# Mutating an antibody Fv against pyocin activator protein PrtN

The target was pyocin activator protein PrtN: MQPVLMEKIMNTLFLLMAEFNTPNIELSAVSQKYFGMSPATAEAKANACKLPVPTYRIGTSQKAKRCINIQDLAEYIDKRREEGRAEWEQVRTVKQKDKEHH

The starting Fv, numbered sequentially along each chain, was: VH: EVQLVESGGGLVQPGGSLRLSCAASGFTLSNYVIHWVRQAPGKGLEWVAYISADAGVTYYADSVKGRFTISADTSKNTAYLQMNSLRAEDTAVYYCARLEVDIEGFSLYFDYWGQGTLVTVSS VL: DIQMTQSPSSLSASVGDRVTITCRASQSVSSWLAWYQQKPGKAPKLLIYSVSTLQSGVPSRFSGSRSGTDFTLTISSLQPEDFATYYCQQFHGGRSTFGQGTKVEIK

All structures and binding effects here were predicted by computer, and none was measured.

## Heavy-chain S52Y

Heavy-chain S52Y was expected to weaken the complex with the target. The serine, in CDR-H2, had hydrogen bonded to target N11, and the mutant had no reliable bound structure. A tyrosine ring may have been too bulky for the space, and the starting Fv remained the working design.

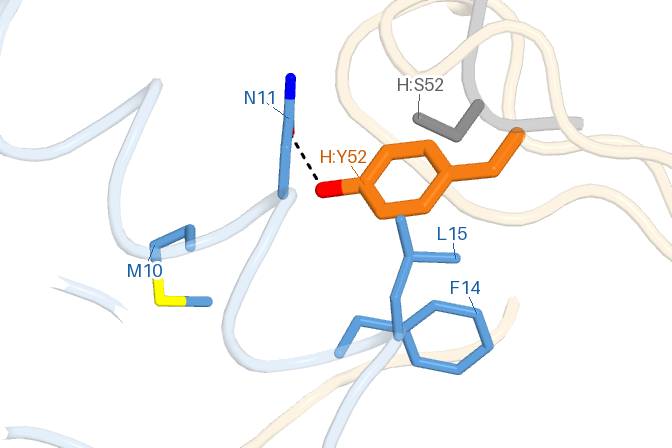
Heavy-chain S52Y near target M10, N11, F14 and L15, with the old side chain in gray, the new one in orange and target residues in blue. Dashes in these pictures mark polar contacts in a single prediction; the text follows the consensus of the predictions, so the two can differ.

## Heavy-chain F106L

Heavy-chain F106L seemed unfavorable to predicted binding and was dropped. This CDR-H3 phenylalanine had rested against target M17, N21, T22, P23 and I70. The leucine mutant could not be placed with confidence, suggesting that the patch needed a broad ring and not just a hydrophobic group.

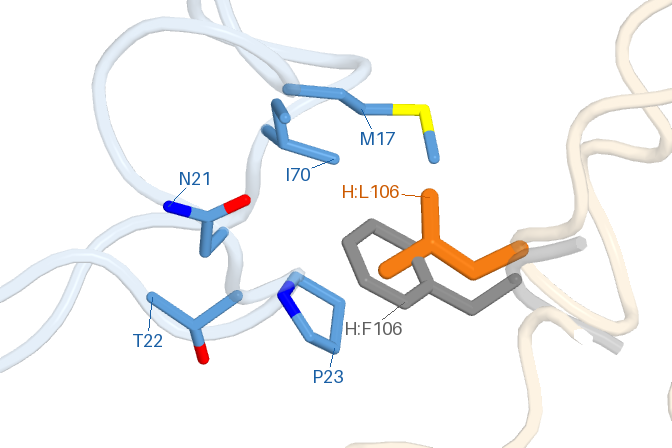
Heavy-chain F106L with target M17, N21, T22, P23 and I70.

## Heavy-chain N31H and light-chain S30W

Under heavy-chain N31H and light-chain S30W, modelled binding was about the same. In CDR-H1, histidine reproduced the asparagine's hydrogen bond and packing with target E7, and its backbone bond to N11. In CDR-L1, tryptophan reached target N21, T22 and P23, where serine had made no lasting contact.

However, heavy-chain D54 lost its salt bridge to target R81, and heavy-chain E100 left target M10. Gains and losses may have cancelled, and neither mutation was kept.

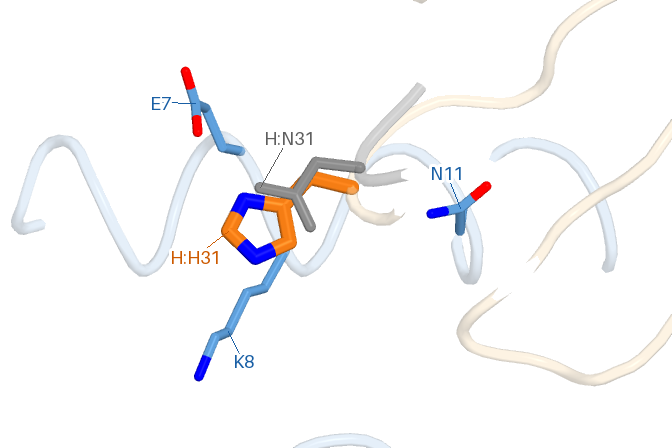
Heavy-chain N31H with target E7, K8 and N11.

## Heavy-chain L29I and A55G

Heavy-chain L29I and A55G together weakened predicted binding, gave no dependable complex and were discarded. L29, in CDR-H1, had not consistently touched the target, while A55, in CDR-H2, only grazed target L15. Such faint contacts did not explain the loss, though either mutation could have altered the shape of its loop.

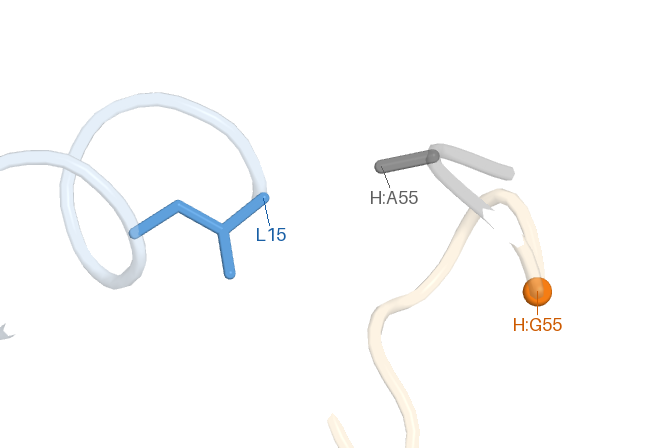
Heavy-chain A55G, overlaid on the earlier design's pose, beside target L15.

## Heavy-chain Y32H and Y50L

With heavy-chain Y32H and Y50L, the model had the binder holding the target about as tightly. In CDR-H1, histidine gave up the tyrosine's packing on target E7 and only brushed N11, while neighboring heavy-chain V33 lost contact with N11. In CDR-H2, leucine took over the tyrosine's packing on target F14, so a ring there seemed dispensable in this setting. The working design stayed as it was.

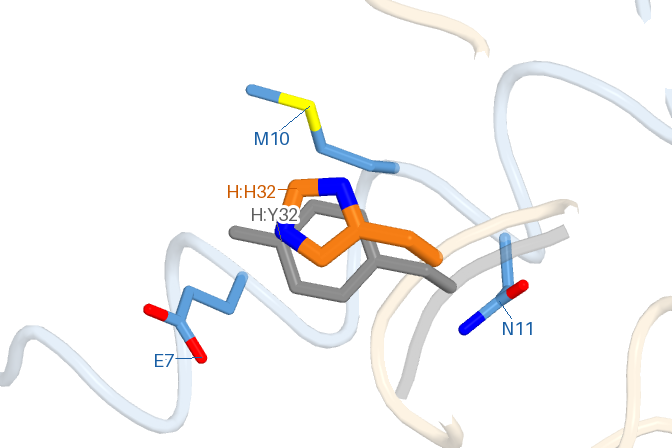
Heavy-chain Y32H with target E7, M10 and N11.

## Heavy-chain S30I and light-chain G93F

Under heavy-chain S30I and light-chain G93F, predicted affinity rose sharply. Heavy-chain position 30 kept its backbone hydrogen bond to target N11, a bond that needs no particular side chain. In CDR-L3, phenylalanine preserved the glycine's backbone bond to target N21 and added packing across A18, E19, F20 and N21, where a helix gives way to a loop.

Light-chain F91 lost contact with target F14, as did light-chain H92 with target N21. The surface covered by the new ring was a plausible source of the gain, but neither mutation was tested alone. Both entered the working design.

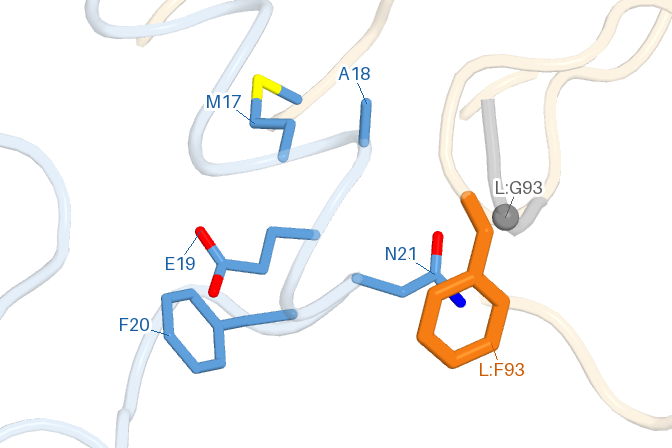
Light-chain G93F with target M17, A18, E19, F20 and N21.

## Heavy-chain S52L and light-chain G94M

Heavy-chain S52L with light-chain G94M was expected to weaken the complex severely. The serine had bonded to target N11 and now also lay against L15, while the CDR-L3 glycine skimmed target F14, M17 and A18. No credible bound structure emerged, perhaps because one or both larger side chains crowded the helix. The pair was dropped.

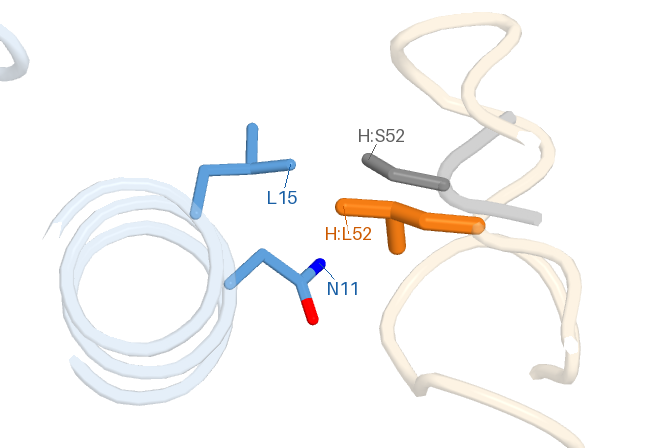
Heavy-chain S52L with target N11 and L15.

## Heavy-chain H35M and Y50L

Heavy-chain H35M and Y50L, placed in the working design, seemed highly unfavorable to predicted binding and were not kept. H35, in CDR-H1, and Y50 had both pressed against target F14, and the mutant's position on the target was uncertain. Because Y50L had been tolerated in an earlier pairing, suspicion fell on H35M or on removing both rings at once, although the background had also changed.

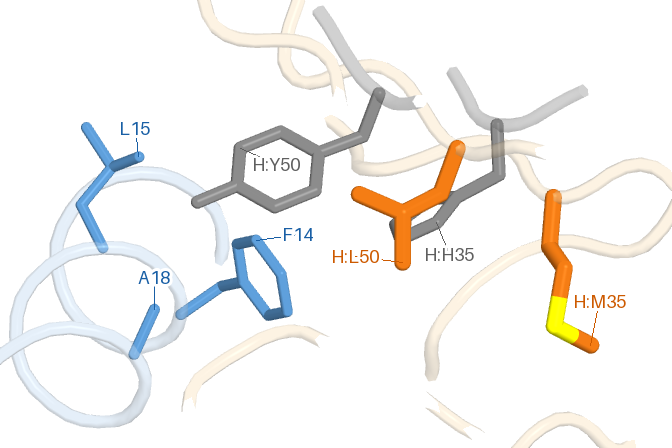
Heavy-chain H35M and Y50L with target F14, L15 and A18.

## Light-chain G94Q

Under light-chain G94Q, computed binding was worse. Glutamine packed on target A18, where glycine had made only glancing contact with F14, M17 and A18, and light-chain F91 regained target F14. These contacts did not account for the decline. The loop may have needed glycine's small size or backbone freedom, and glycine stayed.

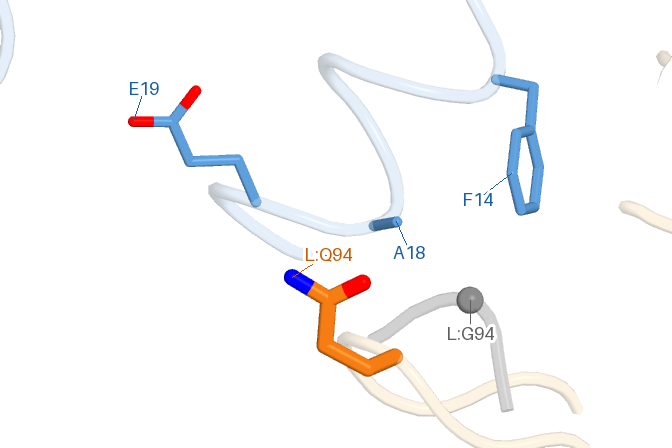
Light-chain G94Q with target F14, A18 and E19.

## Heavy-chain S52V

Heavy-chain S52V improved predicted binding and joined the working design. Valine gave up the serine's hydrogen bond to target N11 and packed against N11, F14 and L15, while heavy-chain V33 lost its contact with N11. A compact hydrophobic group apparently suited this largely nonpolar spot better than a hydroxyl, without the bulk of the tyrosine or leucine tried earlier.

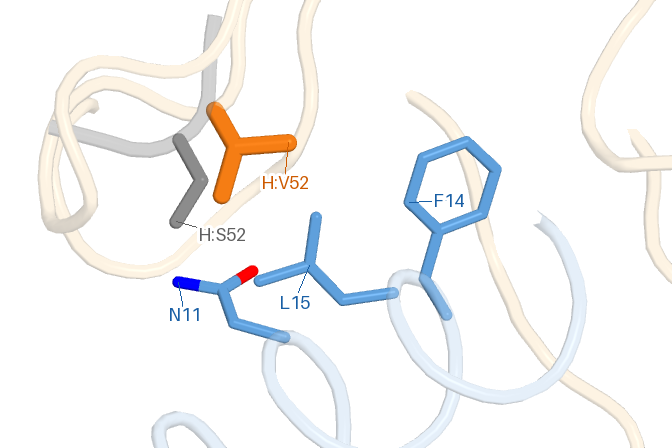
Heavy-chain S52V with target N11, F14 and L15.

## Heavy-chain L108T

With heavy-chain L108T, the binder was predicted to hold the target far less tightly. The CDR-H3 leucine had lain against target F14 and M17, and the mutant yielded no trustworthy complex. Threonine's hydroxyl was probably a poor match for these greasy neighbors, and leucine was retained.

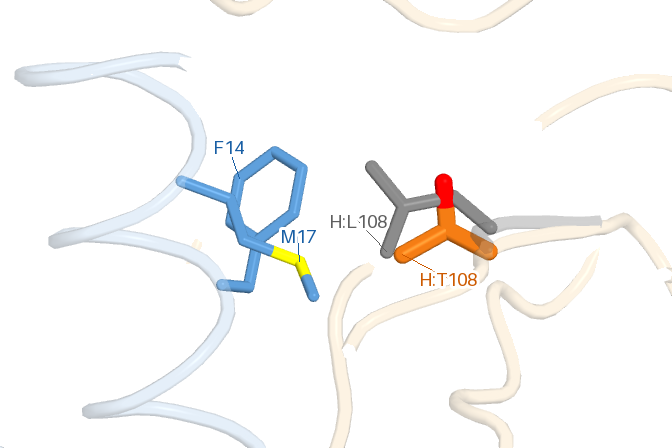
Heavy-chain L108T, overlaid on the earlier design's pose, beside target F14 and M17.

## Heavy-chain A55Y and light-chain W32M

Under heavy-chain A55Y and light-chain W32M, modelled affinity moved upward. Where alanine had scarcely reached target L15, tyrosine packed against N11, T12, L15 and R81 and hydrogen bonded to T12 and R81. A ring tipped with a hydroxyl seemed well suited to this mix of polar and nonpolar surface.

In CDR-L1, methionine kept the tryptophan's contact with target M17 but not N21, and heavy-chain I103 lost target Q71. The tyrosine looked the likelier contributor, though the two mutations arrived together and both were carried forward.

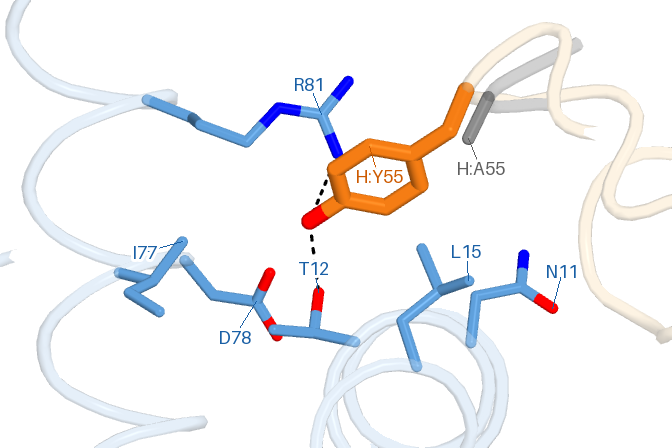
Heavy-chain A55Y with target N11, T12, L15, I77, D78 and R81.

## Heavy-chain L99R

Heavy-chain L99R was expected to weaken the complex greatly. The CDR-H3 leucine had sat against target F14, and the arginine mutant had no convincing bound arrangement. Burying a long, charged side chain at this hydrophobic center was probably costly, so the mutation was dropped.

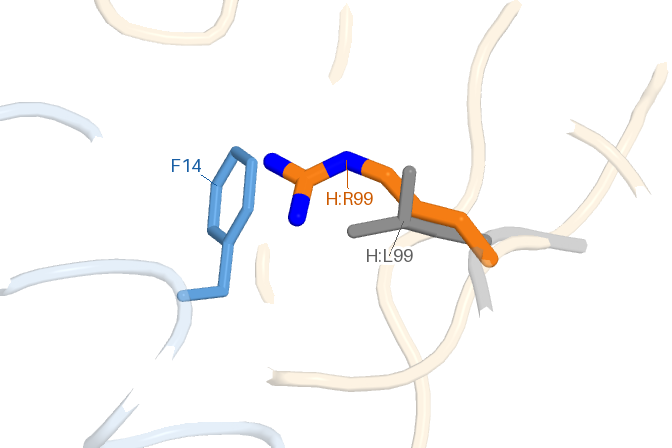
Heavy-chain L99R, overlaid on the earlier design's pose, beside target F14.

## Heavy-chain N31E and V52M

Heavy-chain N31E and V52M seemed unfavorable to computed binding and were set aside. Asparagine had bonded to and packed on target E7, whereas glutamate put a negative charge beside that acidic residue. Methionine touched target N11, F14 and L15 as valine had, but heavy-chain V57 lost target L15 and heavy-chain V101 lost target L13. Charge repulsion, the longer side chain or both could have been responsible.

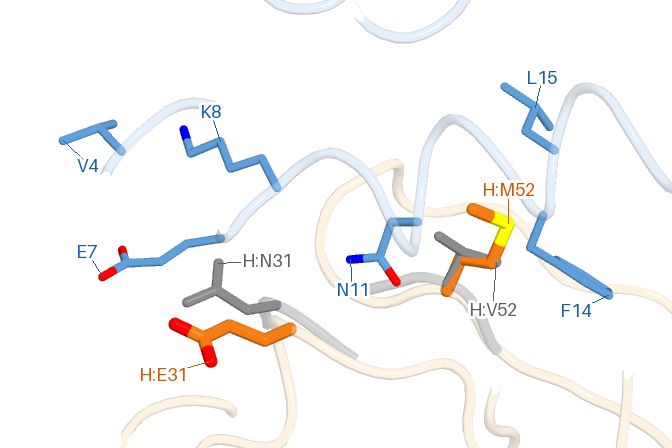
Heavy-chain N31E and V52M with target V4, E7, K8, N11, F14 and L15.

## Heavy-chain Y55D

Under heavy-chain Y55D, predicted binding was worse. Aspartate formed a salt bridge with target R81 but surrendered the tyrosine's hydrogen bonds and its packing on N11, T12, L15 and R81. The charge pair apparently could not replace that broad fit. This single change supported the value of the tyrosine, which stayed.

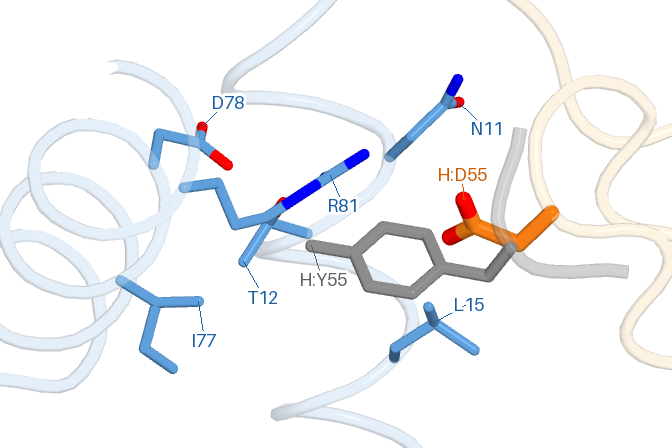
Heavy-chain Y55D with target N11, T12, L15, I77, D78 and R81.

## Heavy-chain V33P and L108A

Heavy-chain V33P and L108A together had little effect on modelled binding and were not adopted. Proline kept the valine's packing on target F14, while alanine lost the leucine's hold on F14 and only grazed M17. Heavy-chain H35, V101 and I103 gained contacts with target F14, M17 and M6, respectively, and light-chain F93 lost target A18.

That repacking may have compensated for the missing leucine. At least alongside proline, position 108 tolerated a small nonpolar residue, hinting that threonine's problem had been more than size.

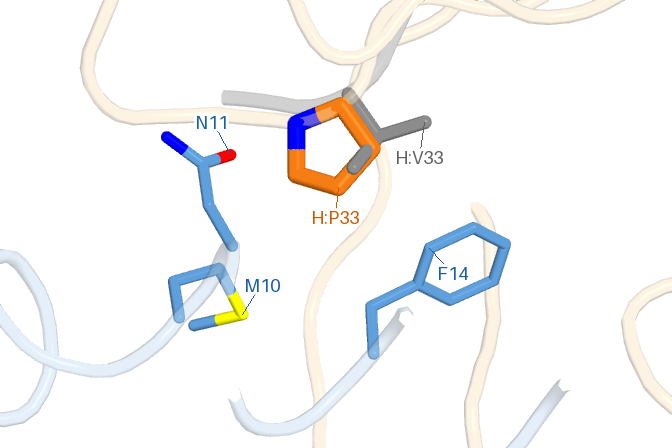
Heavy-chain V33P with target M10, N11 and F14.

## Heavy-chain L108E

With heavy-chain L108E, the binder appeared in the model to bind much less tightly, and leucine again stayed. No reliable complex was obtained once a carboxylate replaced the side chain lying against target F14 and M17. Taken with the threonine and alanine mutants, this suggested that polarity was the main liability here.

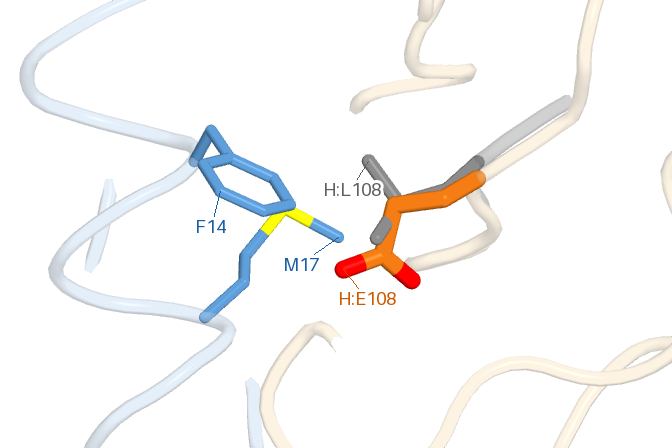
Heavy-chain L108E, overlaid on the earlier design's pose, beside target F14 and M17.

## Heavy-chain Y32F and V52F

Under heavy-chain Y32F and V52F, computed affinity moved downward, and the pair was discarded. Y32 had by now been hydrogen bonding to target E7 and packing on E7 and M10, and phenylalanine kept only the E7 packing. F52 touched target N11, F14 and L15 as valine had, but heavy-chain I30 lost its backbone bond to target N11 and heavy-chain Y55 lost its packing on target T12. Either the missing hydroxyl or crowding at position 52 could have contributed.

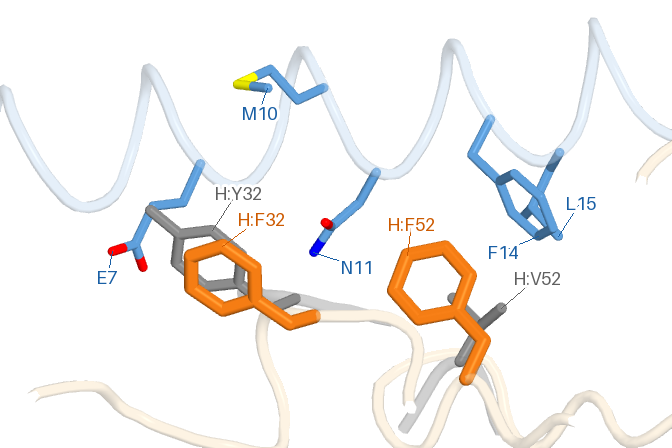
Heavy-chain Y32F and V52F with target E7, M10, N11, F14 and L15.

## The final design

The best design carried heavy-chain S30I, S52V and A55Y with light-chain W32M and G93F. It was predicted to bind far better than the starting Fv, with a confidently modelled interface.

Its sequence was: VH: EVQLVESGGGLVQPGGSLRLSCAASGFTLINYVIHWVRQAPGKGLEWVAYIVADYGVTYYADSVKGRFTISADTSKNTAYLQMNSLRAEDTAVYYCARLEVDIEGFSLYFDYWGQGTLVTVSS VL: DIQMTQSPSSLSASVGDRVTITCRASQSVSSMLAWYQQKPGKAPKLLIYSVSTLQSGVPSRFSGSRSGTDFTLTISSLQPEDFATYYCQQFHFGRSTFGQGTKVEIK

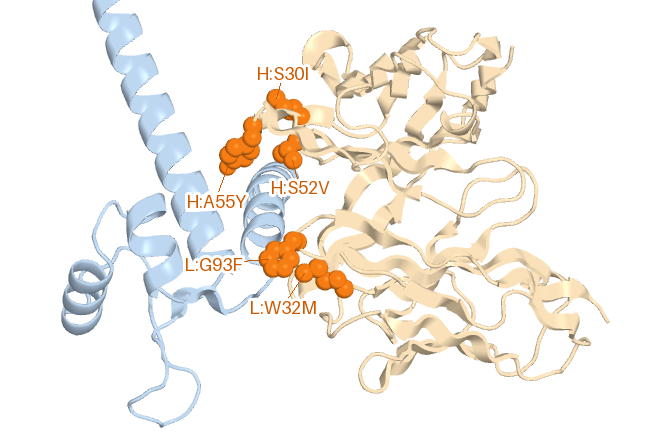
The final complex, with the target in pale blue, the binder in pale orange and side chains that differ from the start as orange spheres.

## What PrtN wants from a binder

The predictions favored a hydrophobic center over target F14, L15 and M17, supplied by heavy-chain V33, Y50, V52, V57, L99 and L108. Valine was the best residue tried at heavy-chain 52, and every mutant with something larger there fared worse, though most carried a second mutation.

On the flanks, the predictions favored aromatic rings: heavy-chain F106 against target M17, N21 to P23 and I70, light-chain F93 across target A18 to N21, and heavy-chain Y55 bonding to target T12 and R81. Polar contacts completed the modelled interface. Heavy-chain N31 and Y32 offered neutral hydrogen bond donors to target E7, heavy-chain D54 paired with target R81, and the backbones of heavy-chain I30 and light-chain F93 bonded to target N11 and N21, respectively.

The predictions argued against charge at heavy-chain 99, polar or charged residues at heavy-chain 108, and trading the rings at heavy-chain 55 and 106 for smaller groups. More tentatively, they disfavored an acid facing target E7, replacing heavy-chain H35 and Y50 together, and long side chains in place of light-chain G94.